# Mutations in a nanobody against a molybdopterin synthase subunit

The target is the molybdopterin synthase sulfur carrier subunit from Scleractinia.

Target sequence: MEHVNNDSSEQVEVTVLFFAKSRELSEQRSAEIFIGKQLTGKDLISNIINNFPSLSGIQDSLVIAVNQNYIERDSLINFRGGEEVAVIPPISGG

Starting nanobody, numbered sequentially: QVQLVETGGGLVQPGGSLRLSCTASGFSFSSRLMTWYRQAPGKQRELVAVILGTGSYTNYTDSVRGRFTISRDNTKNMVYLQMNSLKPEDTAVYYCNVDDNDSWGQGTQVTVSS

In silico complex, binder last:
């Protein structure tokens, strides 16, 4: 058993965390969304933008972390449910 | 519950260096994103640097990129800001923060002046 869970047919719940500009645009600090169990970083970003369209203006510059680990856009991610997905916006010079 | 204590500020000449420290308590430090902000007189507080809980990603506002380095020591629950090549426009009160939270410490004053 527990060795492997390869069920990709269902969704899991994750918590999305917003910071600075992404918090301003989404107007919240966090939200829960349902996503597929296996996604690339690009797919994850697309899911986030679909759930939070106000973020579309920073889509190409935002950075994603899963449980505080930086995620490259072409990386494949396996979700178990309960992960925290941080949406880190670009930092504007002052 | 959440406590953030900034230290290491002071008066330095242009071109000088300072190392700021932030001691954090009241939360699981290694699982939280940490930031440094600064607020100059008459200005709004601005984001300076960010670091993920694992340290796997850092970023900086353009005006400090290449001069400032954010780092963390998760065994000591500390985050640092190494500031090199300081300029008068870096004069501000510096604050650390956790997850862009509404709880702020007292900050530490950095003054760059001849």
């Amino acid at each position: 058993m527990e060795h492997v869970n390869n069920d990709s047919s269902e969704q899991v719940e994750v918590t999305v965390l917003f910071f600075a500009k992404s918090r301003e645009l989404s107007e919240q600090r966090s939200a829960e969304i349902f996503i597929g169990k296996q996604l690339t970083g690009k797919d994850l970003i697309s899911n986030i933008i679909n759930n939070f369209p106000s973020l579309s203006g920073i889509q190409d510059s935002l950075v994603i972390a899963v449980n505080q680990n930086y995620i490259e856009r072409d990386s494949l991610i396996n979700f178990r449910g309960g992960e925290e997905v941080a949406v880190i916006p670009p930092i504007s010079g002052g | 519950q959440v406590q953030l204590v900034e230290t290491g500020g002071g008066l330095v000449q242009p071109g000088g260096s300072l190392r700021l420290s932030c001691t954090a308590s009241g939360f699981s430090f290694s699982s939280r994103l940490m930031t440094w902000y600064r607020q100059a007189p008459g200005k709004q507080r601005e984001l300076v640097a960010v670091i993920l809980g694992t340290g796997s990603y850092t970023n900086y506002t353009d005006s400090v990129r290449g001069r400032f380095t954010i780092s963390r020591d998760n065994t000591k629950n500390m985050v640092y800001l190494q500031m090199n090549s300081l300029k008068p426009e870096d004069t501000a009160v510096y604050y650390c923060n956790v997850d862009d939270n509404d709880s702020w410490g007292q900050g530490t004053q950095v003054t760059v002046s001849s």

All structures and binding outcomes here are predicted rather than measured.

## 1. Position 52

The first mutation is L to S at position 52, where the CDR2 leucine rests against target A65, Q68, Y70 and I88. The result is a large predicted loss. The model finds no reliable binding mode, probably because serine is too small and polar for this largely nonpolar patch.

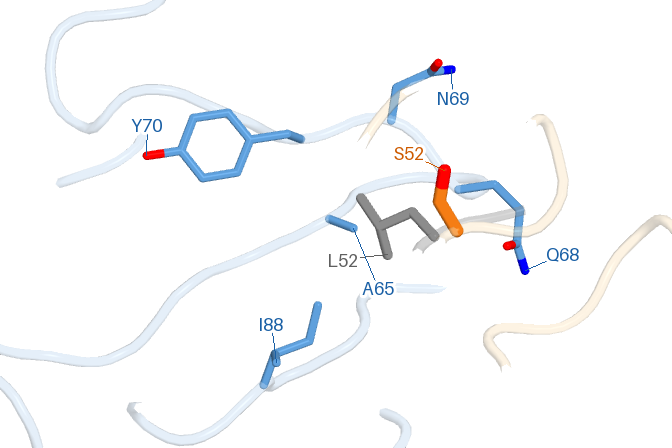
L to S at position 52, with the old side chain gray, the new one orange and target A65, Q68, N69, Y70 and I88 blue. Only one of the repeated predictions is pictured each time, with dashes for its possible hydrogen bonds; a bond that most other predictions lack is treated as absent in the text.

## 2. Positions 33, 101 and 102

This mutant combines L to F at position 33, N to L at 101 and D to K at 102. Binder L33 contacts target F19, I88 and Q68, while N101 grazes target R29 and D102 forms a salt bridge with it. Predicted affinity decreases. F33 loses I88, K102 puts a positive charge beside R29, and binder D99 leaves F19. Repulsion and poorer packing may both contribute.

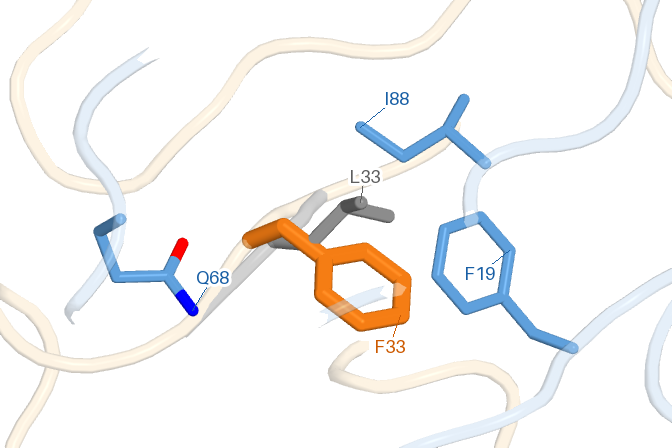
L to F at position 33, with target F19, Q68 and I88.

## 3. Positions 33, 52 and 100

The mutations are L to V at position 33, L to F at 52 and D to E at 100. Both leucines touch target I88, and D100 engages target F19, A20, R23 and R29. The combination is predicted to be strongly deleterious. No dependable complex emerges, suggesting that shape matters even when side-chain character is conserved.

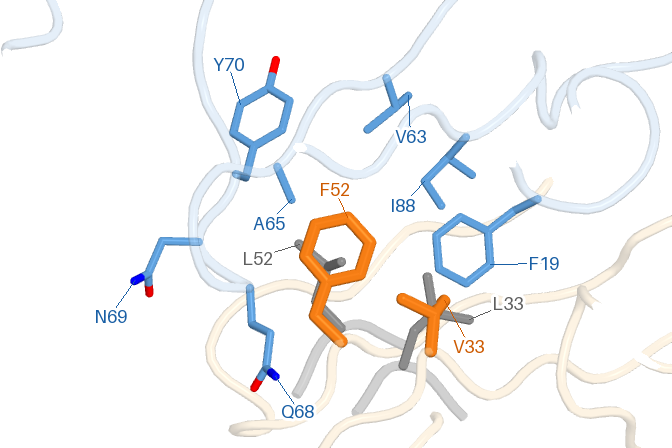
L to F at position 52 and L to V at 33, near target F19, Y70 and I88.

## 4. Positions 30, 54 and 56

Here S to L at position 30 accompanies T to K at 54 and S to D at 56. Binder S30 has no stable contact, while T54 and S56 hydrogen-bond to the target backbone at Q68 and Y70, respectively. The mutant is less likely to bind, by the model. K54 bonds to target N69 instead, D56 only skims the surface, and binder L33, L52 and G53 lose contacts with Q68. The long lysine may displace the loop.

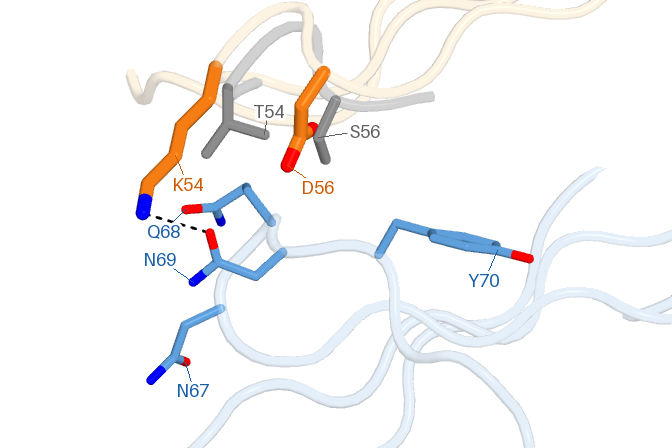
T to K at position 54 and S to D at 56, beside target Q68, N69 and Y70.

## 5. Position 99

D to W at position 99 replaces a CDR3 residue lying against target F19. It is predicted to be neutral and is not kept. W99 contacts target L17 and F19, but binder D100 loses its interactions with F19 and A20 and its salt bridge to target R23. These changes plausibly cancel.

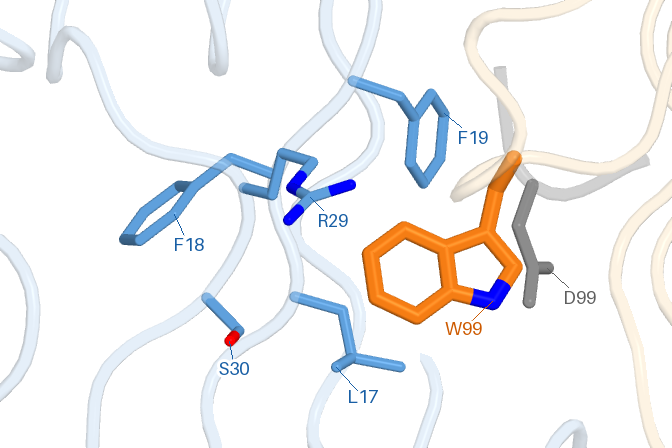
D to W at position 99, with target L17, F19 and R29.

## 6. Positions 32, 56 and 101

This mutant carries R to H at position 32, S to D at 56 and N to S at 101. Binder R32 forms a salt bridge with target E84, S56 bonds to the target Y70 backbone, and N101 grazes target R29. Predicted affinity increases, and all three mutations enter the working design. H32 gives up the salt bridge and brushes target Q68, S101 stays peripheral, and D56 keeps the hydrogen bond while adding packing against Y70. That closer fit may help, although this mutant cannot separate the effects.

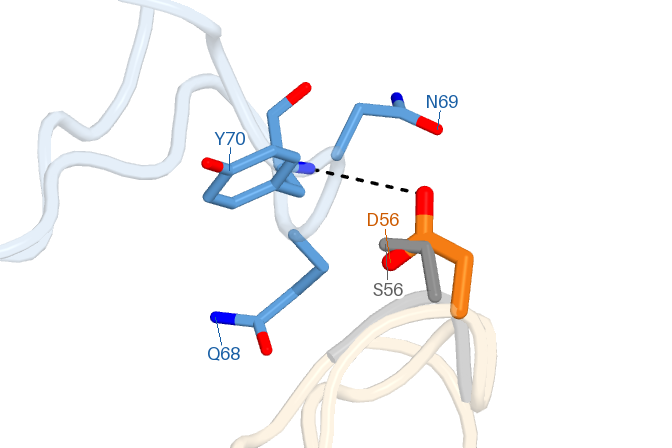
S to D at position 56, with target Q68, N69 and Y70.

## 7. Position 100

D to N at position 100 alters a residue that pairs with target R23, touches F19 and hydrogen-bonds with A20 and R29. A large predicted loss follows. N100 makes only glancing contacts, and binder D56 loses its bond to target Y70, although binder D62 gains one to target G93. Since asparagine is similar in size, the missing charge is the likely cause.

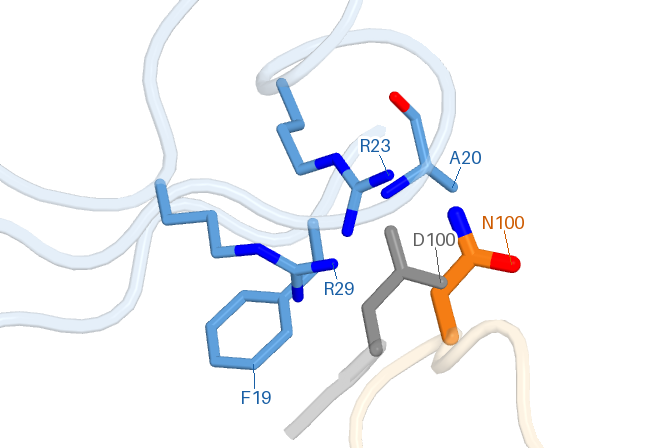
D to N at position 100, among target F19, A20, R23 and R29.

## 8. Position 54

The mutation is T to S at position 54, where threonine touches target Q68 and N69 and bonds to the Q68 backbone. It is predicted to be beneficial and is carried forward. S54 retains that bond and adds a backbone-to-backbone one with Q68. Removing the methyl group may let the chains approach more closely.

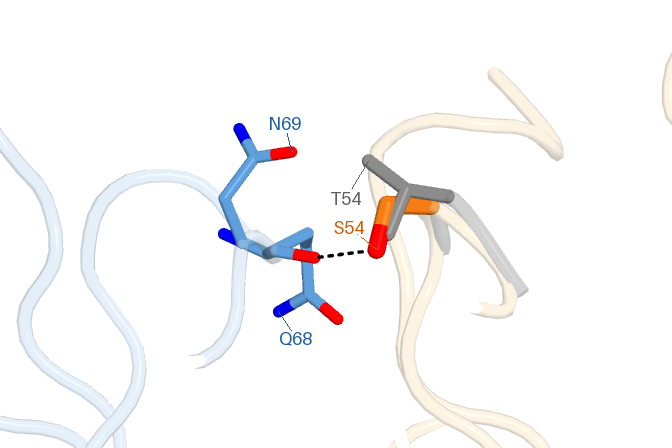
T to S at position 54, beside target Q68 and N69.

## 9. Positions 54, 56 and 57

S to A at position 54 joins D to N at 56 and Y to V at 57. Binder S54 and D56 bond to the target backbone, while Y57 lies against target V63, Y70 and I88. Predicted affinity decreases sharply. The nanobody cannot be placed reliably, perhaps because a hydrogen-bonding hydroxyl and an aromatic ring disappear together.

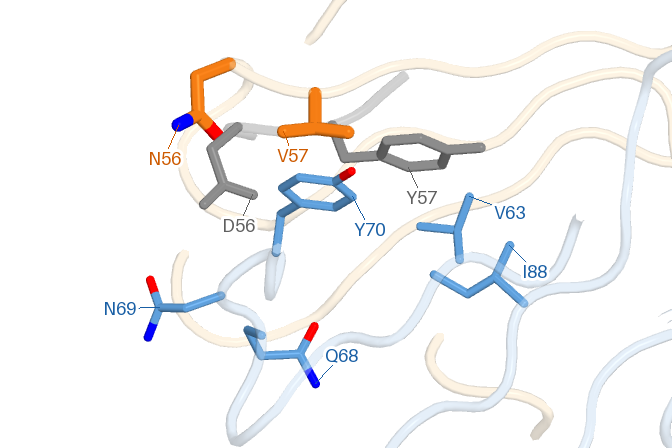
Y to V at position 57 and D to N at 56, near target V63, Y70 and I88.

## 10. Position 56

D to S at position 56 reverts the aspartate that contacts target Y70 and bonds to its backbone. The reversion is predicted to be deleterious. Serine preserves the bond but not the packing, which supports a contribution from D56 to the predicted gain of mutant 6.

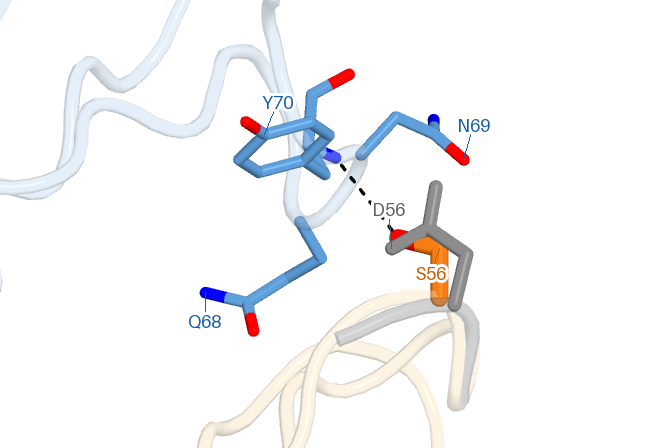
D to S at position 56, with target Q68, N69 and Y70.

## 11. Positions 53, 56 and 57

The mutations are G to L at position 53, D to S at 56 and Y to I at 57. The G53 backbone bonds to target Q68, and D56 and Y57 both meet target Y70. By the model, binding is far less likely. No well-defined complex remains to explain why, but leucine may crowd the loop while the other changes weaken packing.

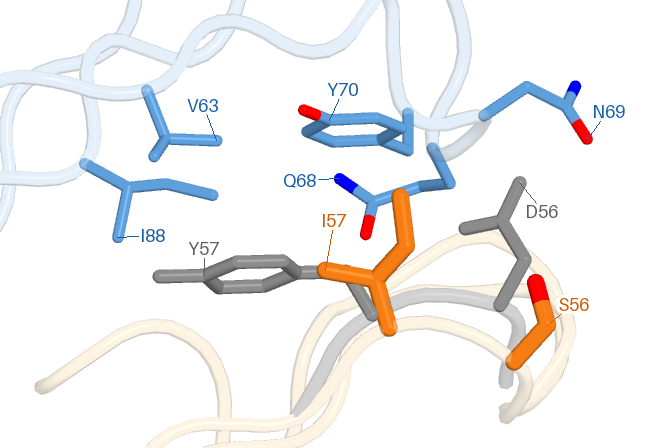
Y to I at position 57 and D to S at 56, overlaid on the earlier pose near target V63, Y70 and I88.

## 12. Positions 52, 54 and 57

This mutant has L to P at position 52, S to E at 54 and Y to R at 57. Binder L52 and Y57 cover target Y70 and I88, and S54 bonds to target Q68. The predicted loss is large, leaving no credible placement. Proline could distort CDR2, and arginine probably suits the nonpolar patch poorly.

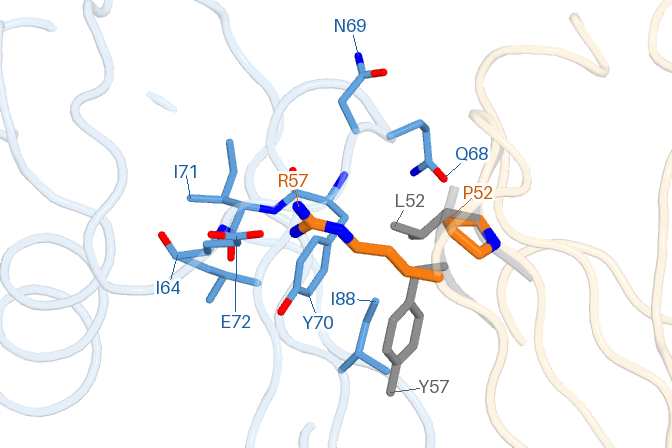
Y to R at position 57 and L to P at 52, overlaid on the earlier pose near target Q68, Y70 and I88.

## 13. Positions 31, 54 and 56

S to L at position 31 comes with S to E at 54 and D to E at 56. Binder S31 lightly touches target Q68 and E84, while S54 and D56 hold the target backbone. The set is predicted to be highly deleterious. The binding mode becomes uncertain, possibly because glutamates are too long for these close hydrogen bonds and repel each other.

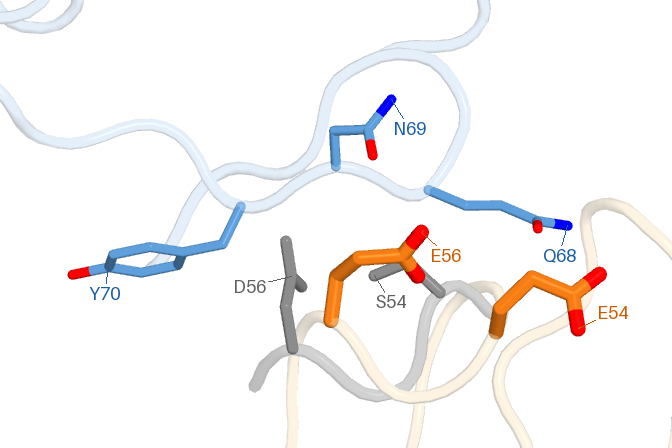
D to E at position 56 and S to E at 54, beside target Q68, N69 and Y70.

## 14. Position 99

D to W at position 99 recurs in the current working design, where D99 still touches target F19. This time predicted affinity decreases. W99 lies against target L17 and A86 rather than F19, which binder V50 now contacts. The ring's placement appears to depend on the surrounding sequence.

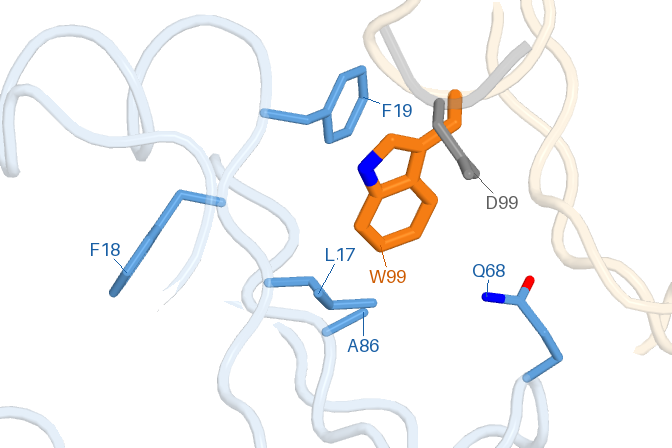
D to W at position 99, with target L17, F19 and A86.

## 15. Positions 33, 59 and 99

Here L to I at position 33 and N to T at 59 accompany D to W at 99. Binder L33 contacts target F19, I88 and Q68, N59 touches target I91, and D99 touches F19. The outcome is a predicted gain, and the mutant becomes the working design. W99 now nestles among target F19, A20, I88 and I91. I33 keeps F19 and I88 but loses the Q68 hydrogen bond, T59 keeps I91, and binder Y57 leaves I88. Because W99 alone did not help, one or both partner mutations probably let its ring reach this hydrophobic site.

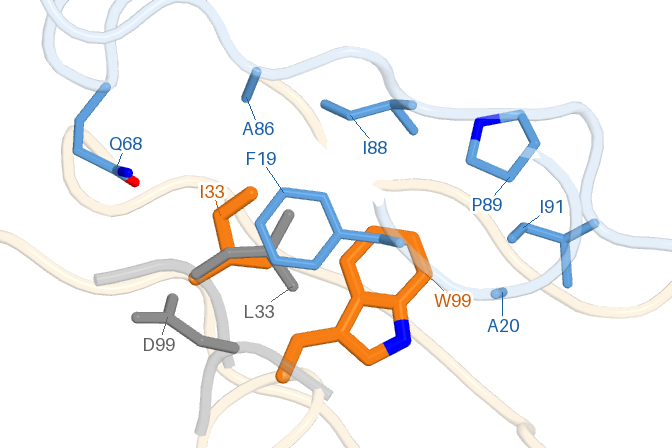
L to I at position 33 and D to W at 99, among target F19, A20, I88 and I91.

## 16. Positions 30, 52 and 57

The mutations are S to G at position 30, L to F at 52 and Y to L at 57. Binder S30 grazes target Q68, L52 contacts target A65, Q68, Y70 and I88, and Y57 meets target V63 and Y70. The model rates binding much less likely and gives no trustworthy complex. Hydrophobicity alone seems insufficient at 52 and 57.

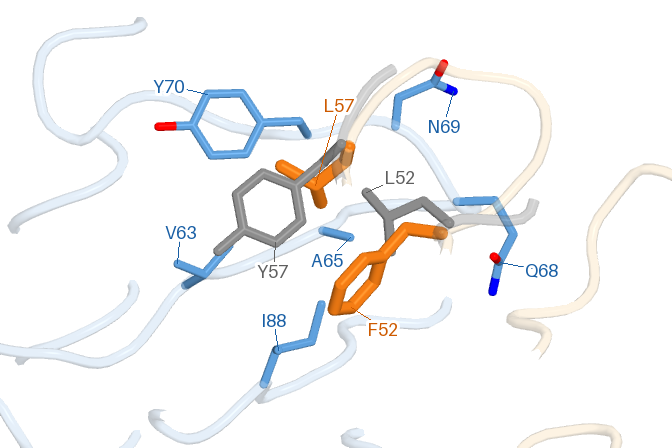
L to F at position 52 and Y to L at 57, overlaid on the earlier pose near target V63, A65 and Y70.

## 17. Positions 33, 53 and 99

This mutant combines I to F at position 33, G to N at 53 and W to Y at 99. Binder I33 and W99 share target F19 and I88, and G53 bonds to target Q68. Predicted affinity decreases steeply, with no reliable placement. Added bulk at 33 or 53, or the smaller ring at 99, could be responsible.

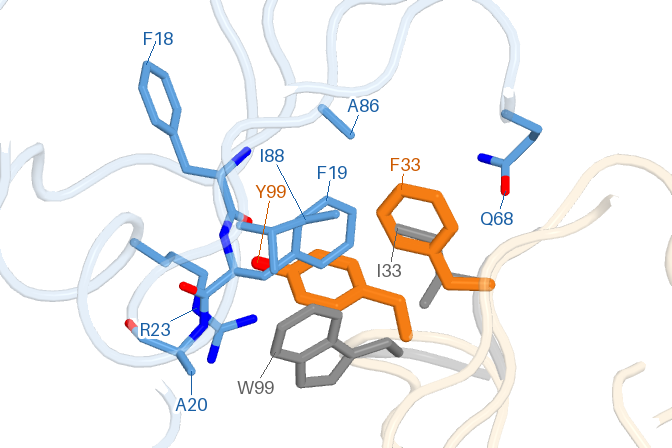
W to Y at position 99 and I to F at 33, overlaid on the earlier pose near target F19, A20 and I88.

## Final design and target preferences

The best design is mutant 15, which carries H32, I33, S54, D56, T59, W99 and S101. Its interface is modelled with confidence, and its predicted gain over the start is large.

Final sequence: QVQLVETGGGLVQPGGSLRLSCTASGFSFSSHIMTWYRQAPGKQRELVAVILGSGDYTTYTDSVRGRFTISRDNTKNMVYLQMNSLKPEDTAVYYCNVWDSDSWGQGTQVTVSS

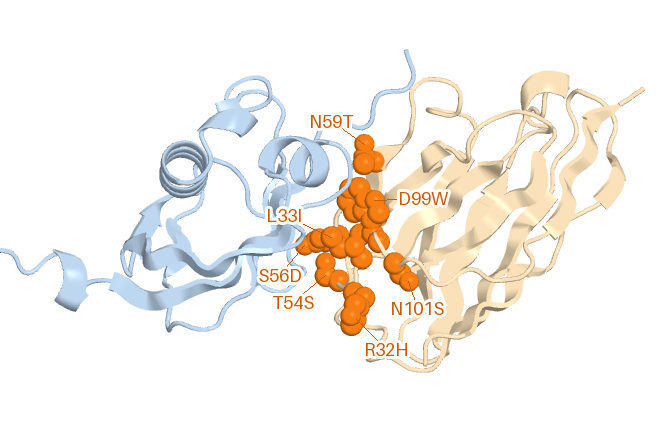
The final complex, with the target pale blue, the binder pale orange and side chains that differ from the start as orange spheres.

The predictions favor a CDR2 fitted closely to target Q68 through Y70: leucine at 52 and tyrosine at 57 for packing, glycine at 53, and short hydrogen-bonding side chains, serine at 54 and aspartate at 56. The evidence for 53 and 57 comes only from combined mutations.

They also favor aspartate at binder position 100, opposite target R23, and hydrophobic cover over target F19, I88 and I91. Binder L47 and V50 supply part of that cover, and W99 is favored only when accompanied by I33 and T59.

By the model, the changes to avoid are a small polar residue at 52 and loss of charge at 100. Combined mutations also argue against phenylalanine at 33 or 52, replacing G53 or Y57, long charged side chains at 54, and a positive charge beside target R29.